Mutating a nanobody against the arsenical resistance repressor ArsD

Our target is ArsD, the trans-acting repressor of the arsenical resistance operon, from Exiguobacterium: MKLEVFEPAMCCPTGLCGPSIDPELTRIATVHYVLKQRGFDVARYNLASEPNRFVENAHVQAEIAKGLDTLPLTVIDGTIVKRGAYLTNDEIAELTGLPVTAFAKQDGEKPKVRITLKK

Our starting nanobody, numbered sequentially along the chain, is: QVQLQESGGGLVQAGGSLRLSCAASGHTRLIATMGWFRQAPGKEREFVGAIDRADSTTSYADSVKDRFTISRDNAKNTVYLEMNNLKPEDTAVYYCAAKNSWDTDTITEEDADYWGQGTQVTVSS

The predicted pose of the binder on its target:
């Protein structure tokens, strides 16, 4: 399964770079990180940074020709599955077979080893 | 390629009940919503109801609300339409439909990607 997200022009994919936090970009950054760690083939393409990706996919090109408000687009194995919004955590869980709780762990990049090793 | 196969149609007396099934086969992994439409003789095909895959949200046409129930089998790519208190005006060919779009919790004729061949339901007075 290859999951590709085509995103509008923006400078900050995590949602943490401006004076306000974008919780959806933060959520999606976490989801993509988790999927990548679990061995899924995932990518995010920004229209400003990777414009060639948008023209290489005829279905994506046809969607953005209708207007840029169709972004973000989520494509799975060449099929556009979501337009104008990101997939929710429940939708991603259903499509990947992972439990939805896998995407709720924001502190998981450094699991705290129990300080009590073999006491 | 997805194929949809309806079953369970037939003849039933008014006030009776009938259960339709729609089995999806092929590349069903991306199916977001499955639903039912019906077409009575001389009429346009109309929405009956739908069930969303992610959270099992259901929606129904007003004419069948409280009489029809849509459910999904967890092991499956199968959706059911339980029809209770059937009336002669429910007589139609019932079509299963499915879509790959996760944009909405329901389905329209315009966004359906796959259709079944239909099953006849006839309600006698």
């Amino acid at each position: 399964m290859k999951l590709e997200v085509f995103e509008p022009a923006m400078c900050c994919p995590t949602g943490l770079c401006g004076p306000s936090i974008d919780p959806e970009l933060t959520r999606i950054a976490t989801v993509h990180y988790v999927l990548k760690q679990r061995g899924f083939d995932v990518a995010r393409y920004n229209l400003a940074s990777e414009p060639n990706r948008f023209v290489e996919n005829a279905h994506v090109q046809a969607e953005i020709a209708k207007g840029l408000d169709t972004l973000p687009l989520t494509v799975i194995d060449g099929t556009i599955v979501k337009r104008g919004a990101y997939l929710t955590n429940d939708e991603i869980a259903e499509l990947t077979g992972l439990p939805v709780t896998a995407f709720a762990k924001q502190d998981g990049e450094k699991p705290k080893v129990r300080i009590t090793l073999k006491k | 390629q997805v194929q949809l196969q309806e079953s369970g149609g037939g003849l039933v007396q008014a006030g009776g009940s009938l259960r339709l099934s729609c089995a999806a086969s092929g590349h069903t992994r991306l199916i977001a919503t499955m639903g039912w439409f019906r077409q009575a003789p001389g009429k346009e095909r109309e929405f009956v109801g739908a069930i969303d895959r992610a959270d099992s949200t259901t929606s129904y046409a007003d004419s069948v609300k409280d009489r029809f129930t849509i459910s999904r089998d967890n092991a499956k790519n199968t959706v059911y339409l339980e029809m209770n208190n059937l009336k002669p005006e429910d007589t139609a060919v019932y079509y299963c439909a499915a879509k790959n779009s996760w944009d909405t919790d329901t389905i329209t004729e315009e966004d359906a990607d796959y259709w079944g061949q239909g099953t006849q339901v006839t309600v006698s007075s």

Every structure and binding outcome here is a computed prediction, with no affinity measurement behind it.

1. We begin with the starting nanobody as the template and put aspartate in place of Thr104 and serine in place of Asp111. The pair is expected to hurt. Neither CDR3 position holds a steady contact with the target before or after, so the contacts leave this loss unexplained.

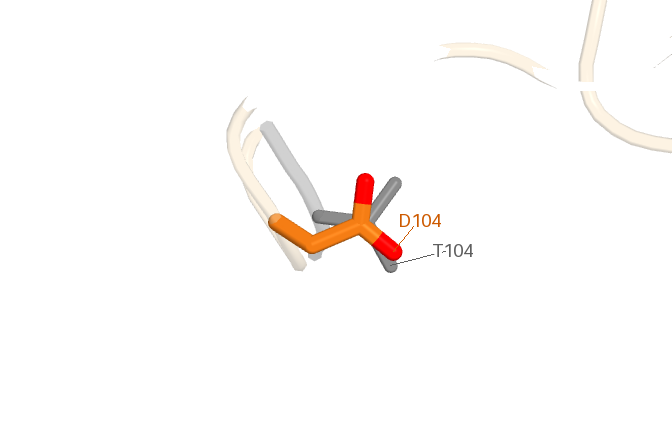
Aspartate in place of Thr104, with old side chains gray, new ones orange and target residues blue throughout, though none is near enough to draw here. The close-ups each come from a single predicted structure, whose polar contacts are dashed; the description keeps to bonds found in a majority of the models.

2. Arginine in place of Asp103 is predicted to diminish binding sharply. In the template, this CDR3 aspartate lies against the target's Arg83, forms a salt bridge with it and hydrogen-bonds to its backbone. The variant cannot be placed reliably on the target, plausibly because two positive charges would now face each other.

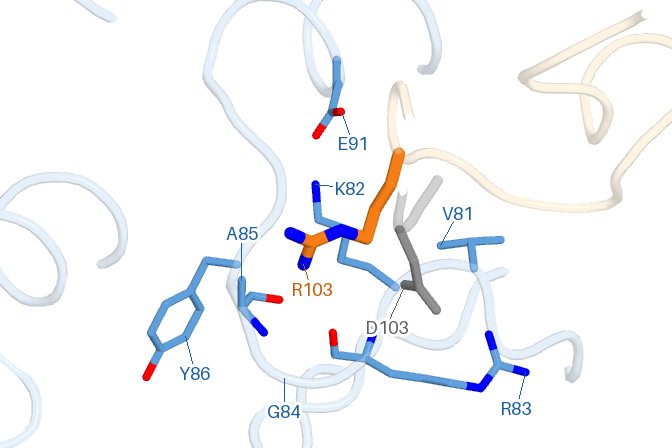
Arginine in place of Asp103, overlaid on the template's pose, near the target's Lys82, Arg83 and Glu91.

3. With aspartate in place of Trp102, we expect binding to suffer badly. The tryptophan nestles among the target's Val81, Leu87, Glu91, Glu94 and Leu95, with backbone hydrogen bonds to Val81 and Lys82. Aspartate yields no dependable model of the complex. A small acid presumably cannot cover that hydrophobic patch and is unwelcome beside the glutamates.

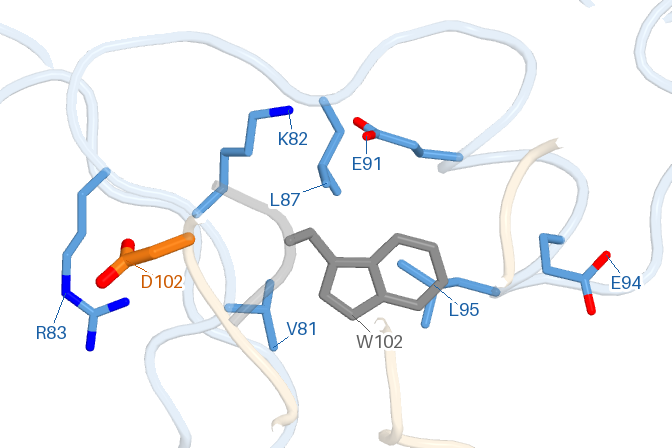
Aspartate in place of Trp102, overlaid on the template's pose, among the target's Val81, Leu87, Glu91, Glu94 and Leu95.

4. Serine in place of Arg29, in CDR1, is predicted to be harmless, though no gain. The arginine only grazes the target's Met1 and Leu95, and serine still brushes Leu95. The binder's Leu30 also slips off the target's Val81, at no apparent cost. We keep the template.

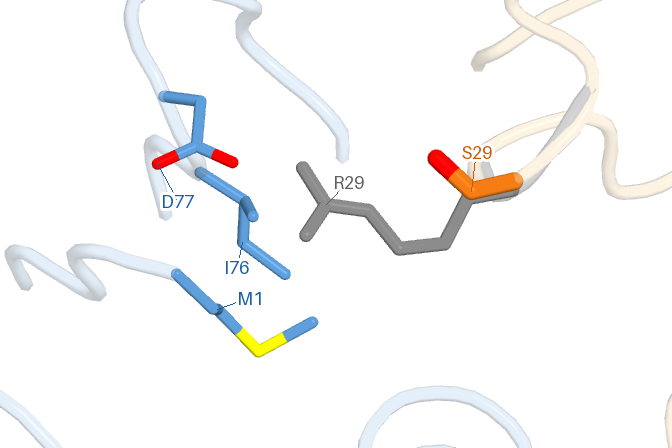
Serine in place of Arg29, with the target's Met1, Ile76 and Asp77.

5. Now take glutamate in place of Ser101 together with isoleucine in place of Asp103. This variant is predicted to be very harmful. Ser101 only skims the target's Val81 and Arg83, but Asp103 supplies a salt bridge and hydrogen bond that isoleucine's side chain cannot. No trustworthy pose emerges. Losing the aspartate is a likely cause, though the glutamate may contribute.

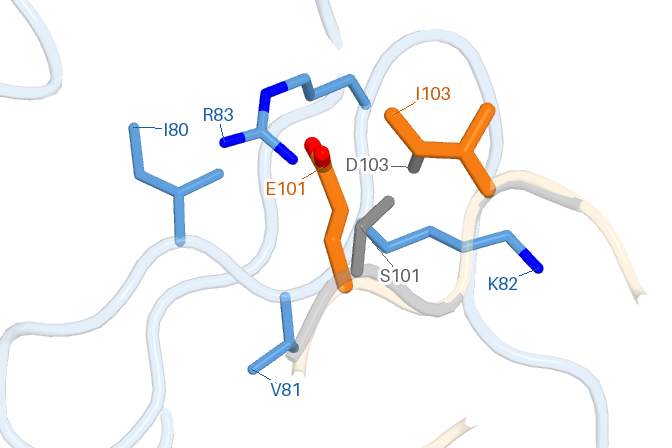
Glutamate in place of Ser101 and isoleucine in place of Asp103, overlaid on the template's pose, beside the target's Ile80 to Arg83.

6. Lysine in place of Asp55, in CDR2, is predicted to boost binding. The aspartate has no lasting contact, whereas lysine rests against the target's Asp90 and forms a salt bridge with it. The binder's Lys76 also gains a salt bridge to the target's Glu94. A positive charge seems to suit this acidic helix, and the variant becomes the template.

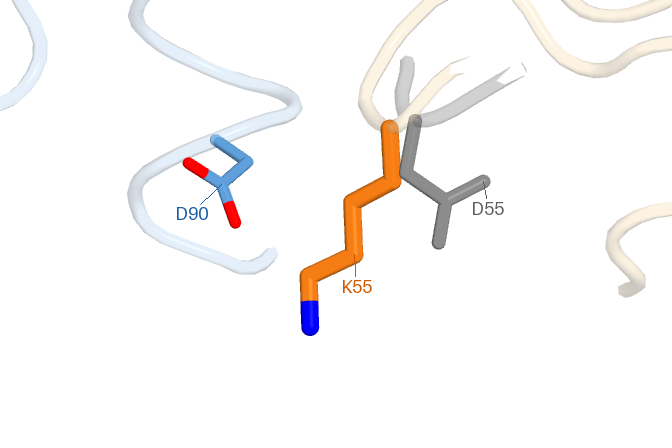
Lysine in place of Asp55, with the target's Asp90.

7. Next come proline in place of Ala54 and proline in place of Asp105, which together are expected to help. Ala54 sits against the target's Asp90 and Glu91, and proline extends this to Glu94. Position 105 has no steady contact either way. The binder's Lys55 keeps its salt bridge but loses its packing, and its Lys76 lets go of Glu94. The prolines may stiffen their loops, but we cannot divide the credit. Both join the template.

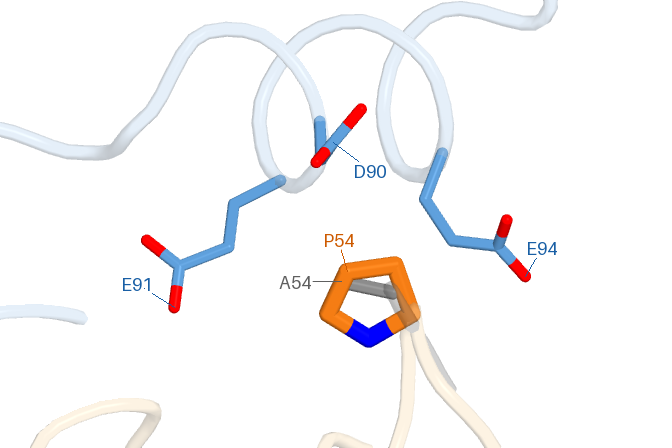
Proline in place of Ala54, with the target's Asp90, Glu91 and Glu94.

8. Methionine in place of Arg29, with valine in place of Ser101, is predicted to be harmful. Methionine merely brushes the target's Leu95. Valine presses against the target's Arg83, closer than serine comes, and the binder's Asp103 loses its whole hold on that residue. Since Arg29 has already proved replaceable, I suspect the valine crowds out a more valuable partner.

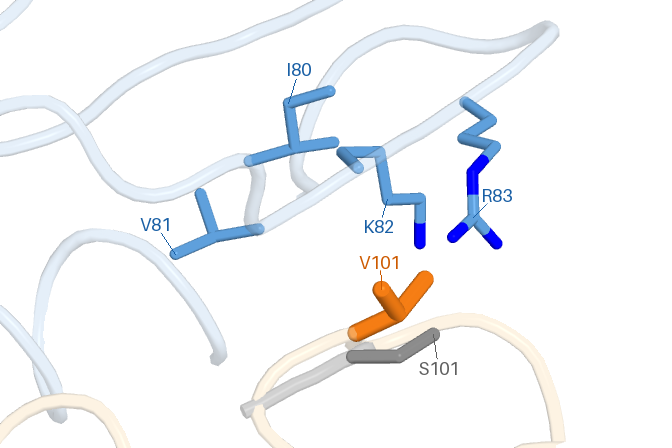
Valine in place of Ser101, with the target's Ile80 to Arg83.

9. Tyrosine in place of Arg29 and phenylalanine in place of Pro54 are expected to leave binding about where it is. Tyrosine settles against the target's Ile76 and Asp77 and hydrogen-bonds to the latter, while phenylalanine keeps Glu91 and Glu94 but leaves Asp90. The binder's Trp102 picks up the target's Ile76, yet gives up Glu94 and its hydrogen bond to Lys82. Gains and losses may cancel, and the template stays.

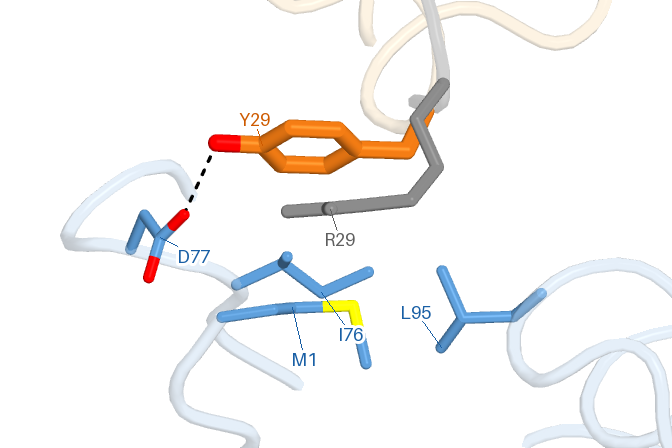
Tyrosine in place of Arg29, with the target's Met1, Ile76, Asp77 and Leu95.

10. For lysine in place of Arg53 and serine in place of Asp103, we predict greatly diminished binding. Arg53, in CDR2, grips the target's Glu94 through packing, a salt bridge and a hydrogen bond to its backbone. Lysine, despite its charge, keeps only the packing, and the binder's Pro54 drifts off Glu94. Serine retains just the hydrogen bond to the backbone of the target's Arg83. Both salt bridges vanish together, so either mutation could be responsible.

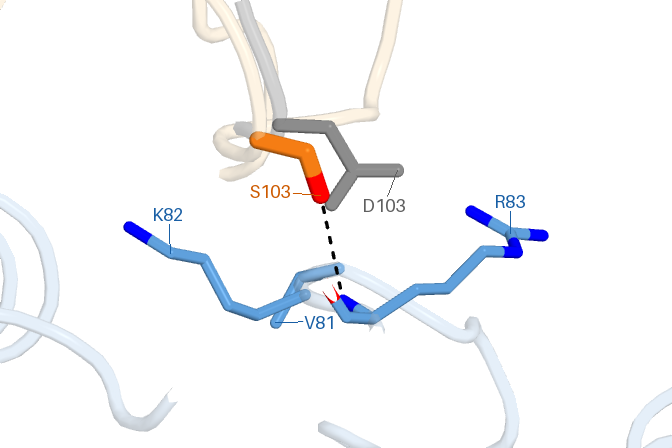
Serine in place of Asp103, with the target's Val81, Lys82 and Arg83.

11. Valine in place of Asn100 is predicted to be neutral. Both side chains lean on the target's Thr79, so this CDR3 contact apparently does not need the amide. The template is unchanged.

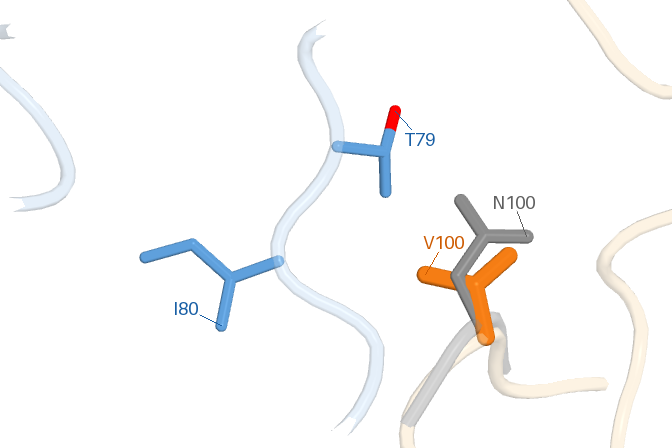
Valine in place of Asn100, with the target's Thr79 and Ile80.

12. Here we have threonine in place of Arg53 and alanine in place of Pro54, and the combination is expected to hurt. Threonine touches the target's Glu94 without the salt bridge or hydrogen bond, and alanine no longer reaches it. Elsewhere in the binder, Arg72 bridges to Glu94 and Lys55 settles against Asp90, while Asn100 leaves Thr79. The substitute salt bridge seems insufficient to cover the losses.

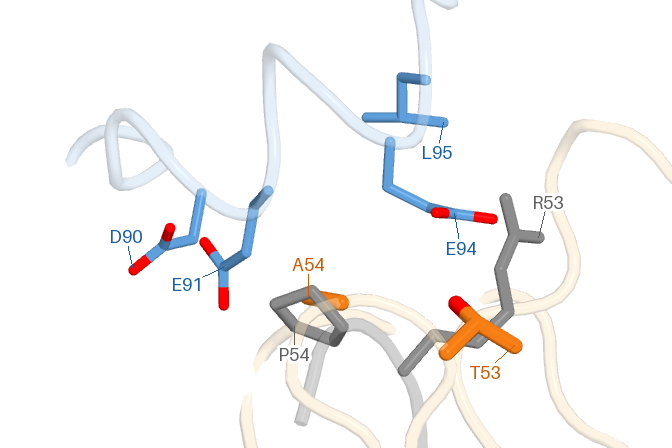
Threonine in place of Arg53 and alanine in place of Pro54, with the target's Asp90, Glu91, Glu94 and Leu95.

13. Tyrosine in place of Asp52, along with threonine in place of Asn100, is predicted to be helpful. Asp52 has no steady partner, but tyrosine lies against the target's Glu91 and hydrogen-bonds to it, while removing a negative charge near the acidic helix. Threonine trades the asparagine's packing on the target's Thr79 for faint contact with Thr79, Ile80 and Val81. Tyrosine looks the likelier contributor, although it is not tested alone. We carry both into the template.

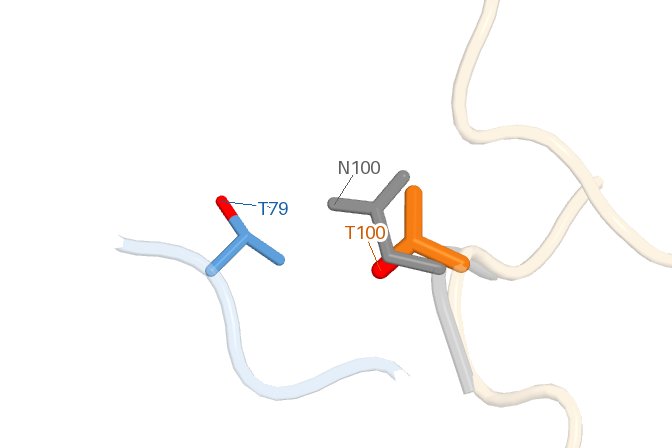
Threonine in place of Asn100, with the target's Thr79.

14. With valine in place of Pro54, little change in binding is predicted. In this template proline meets the target's Glu91 and Glu94, whereas valine meets Asp90 and Glu91. The binder's Arg29 also finds a salt bridge with the target's Asp77, to no net benefit. Either compact side chain seems to serve, and we keep proline.

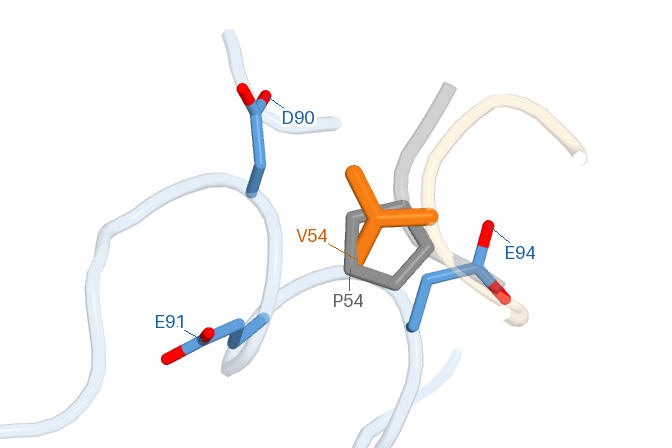
Valine in place of Pro54, with the target's Asp90, Glu91 and Glu94.

15. Leucine in place of Arg53 and glutamate in place of Asp103 are expected to hurt a great deal. Glutamate preserves the interactions with the target's Arg83 and also touches Lys82, but leucine keeps only packing against Glu94. The binder's Arg72 again bridges to Glu94, while Lys55 trades its salt bridge with Asp90 for simple contact and Trp102 loses its hydrogen bond to Lys82. Removing Arg53 probably matters, though the longer acid may also disturb CDR3.

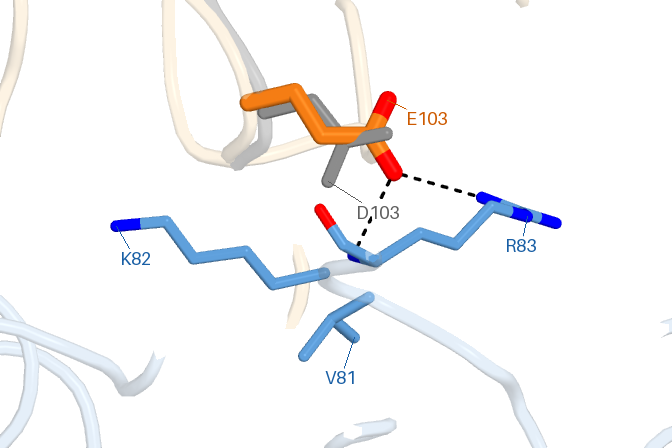
Glutamate in place of Asp103, with the target's Val81, Lys82 and Arg83.

16. Consider serine in place of Arg53 with arginine in place of Trp102. We predict this to be severely harmful. Serine manages only a hydrogen bond to the target's Glu94. The new arginine keeps the backbone pairing with Val81 and touches Glu91 and Leu95, but loses the tryptophan's other contacts. The binder's Tyr52 comes away from Glu91, while Thr100 moves closer to Thr79. A flexible, charged chain seems a poor substitute for the broad ring, though both mutations may share the blame.

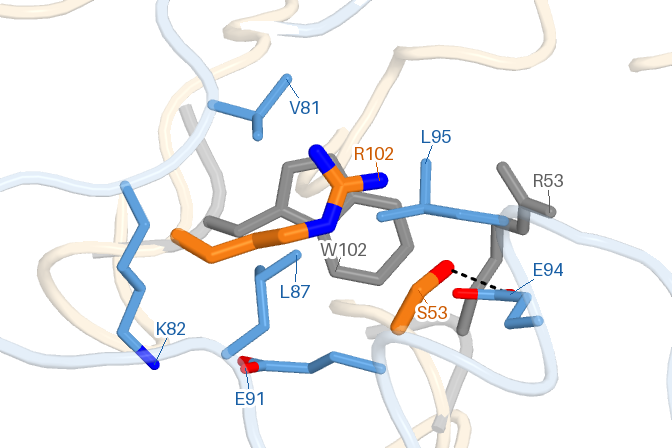
Serine in place of Arg53 and arginine in place of Trp102, with the target's Val81, Leu87, Glu91, Glu94 and Leu95.

17. Glutamate in place of Thr100, paired with threonine in place of Trp102, is predicted to diminish binding drastically. Thr100 has only light contacts to lose, whereas Trp102 spans the target's strand and helix. The variant finds no convincing position on the target. Threonine is probably too small for the tryptophan's site, and the glutamate's own effect is unknown.

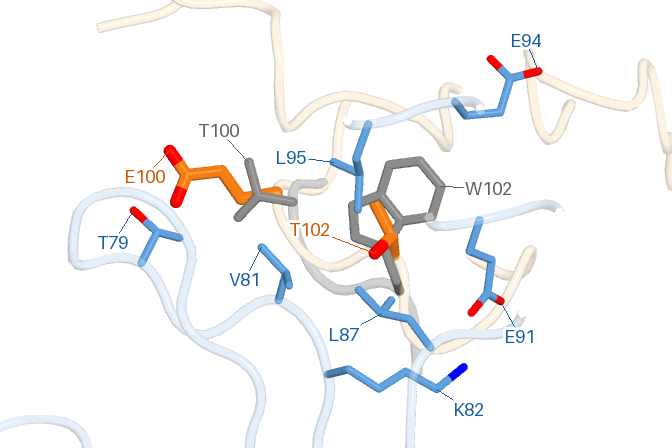
Glutamate in place of Thr100 and threonine in place of Trp102, overlaid on the template's pose, near the target's Thr79, Val81, Leu87 and Leu95.

18. Threonine in place of Arg29 is expected neither to help nor to hurt. Like arginine, it just grazes the target's Met1 and Leu95, as we might expect at the rim of an interface. The template stands.

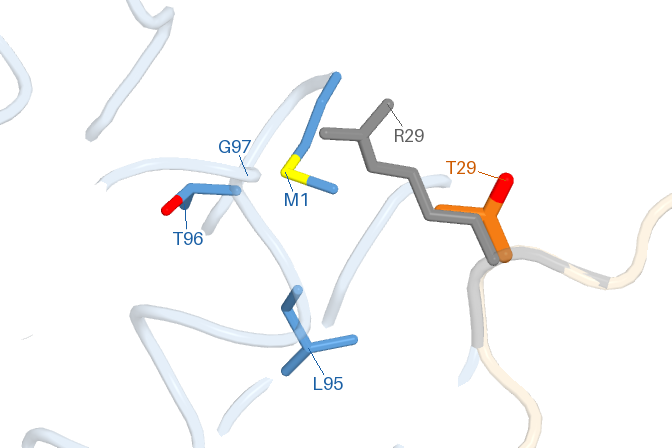
Threonine in place of Arg29, with the target's Met1, Leu95, Thr96 and Gly97.

Our best design is therefore the template from variant 13, carrying Tyr52, Pro54, Lys55, Thr100 and Pro105. Its interface is modelled with confidence, and it is predicted to bind far better than the starting nanobody.

Its sequence is: QVQLQESGGGLVQAGGSLRLSCAASGHTRLIATMGWFRQAPGKEREFVGAIYRPKSTTSYADSVKDRFTISRDNAKNTVYLEMNNLKPEDTAVYYCAAKTSWDTPTITEEDADYWGQGTQVTVSS

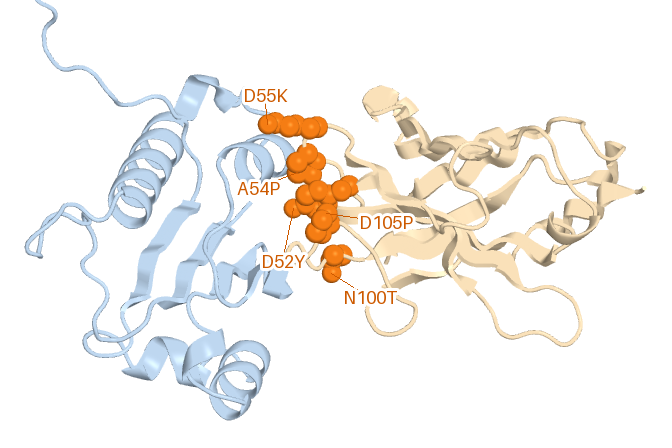
The whole final complex, with the target pale blue, the binder pale orange and side chains that differ from the start as orange spheres.

So what does ArsD want from a binder? In CDR3, the predictions favor a large aromatic residue, Trp102, over the target's Val81, Leu87 and Leu95, with its backbone paired to the target's strand. Next to it they favor a short acid, Asp103, facing the target's Arg83. Along the acidic helix, they favor positive charges and hydrogen-bond donors from CDR2: Arg53 for the target's Glu94, Lys55 for Asp90 and Tyr52 for Glu91, with proline or valine at position 54. The binder's Leu30 adds hydrophobic contact with the target's Ile76 and Thr79, though it is never varied, and positions 29 and 100 allow some latitude.

The predictions argue against shrinking or charging Trp102, reversing the charge of Asp103, or crowding it from position 101. They also disfavor every variant that replaces Arg53, even with lysine, although each of those carries a second mutation.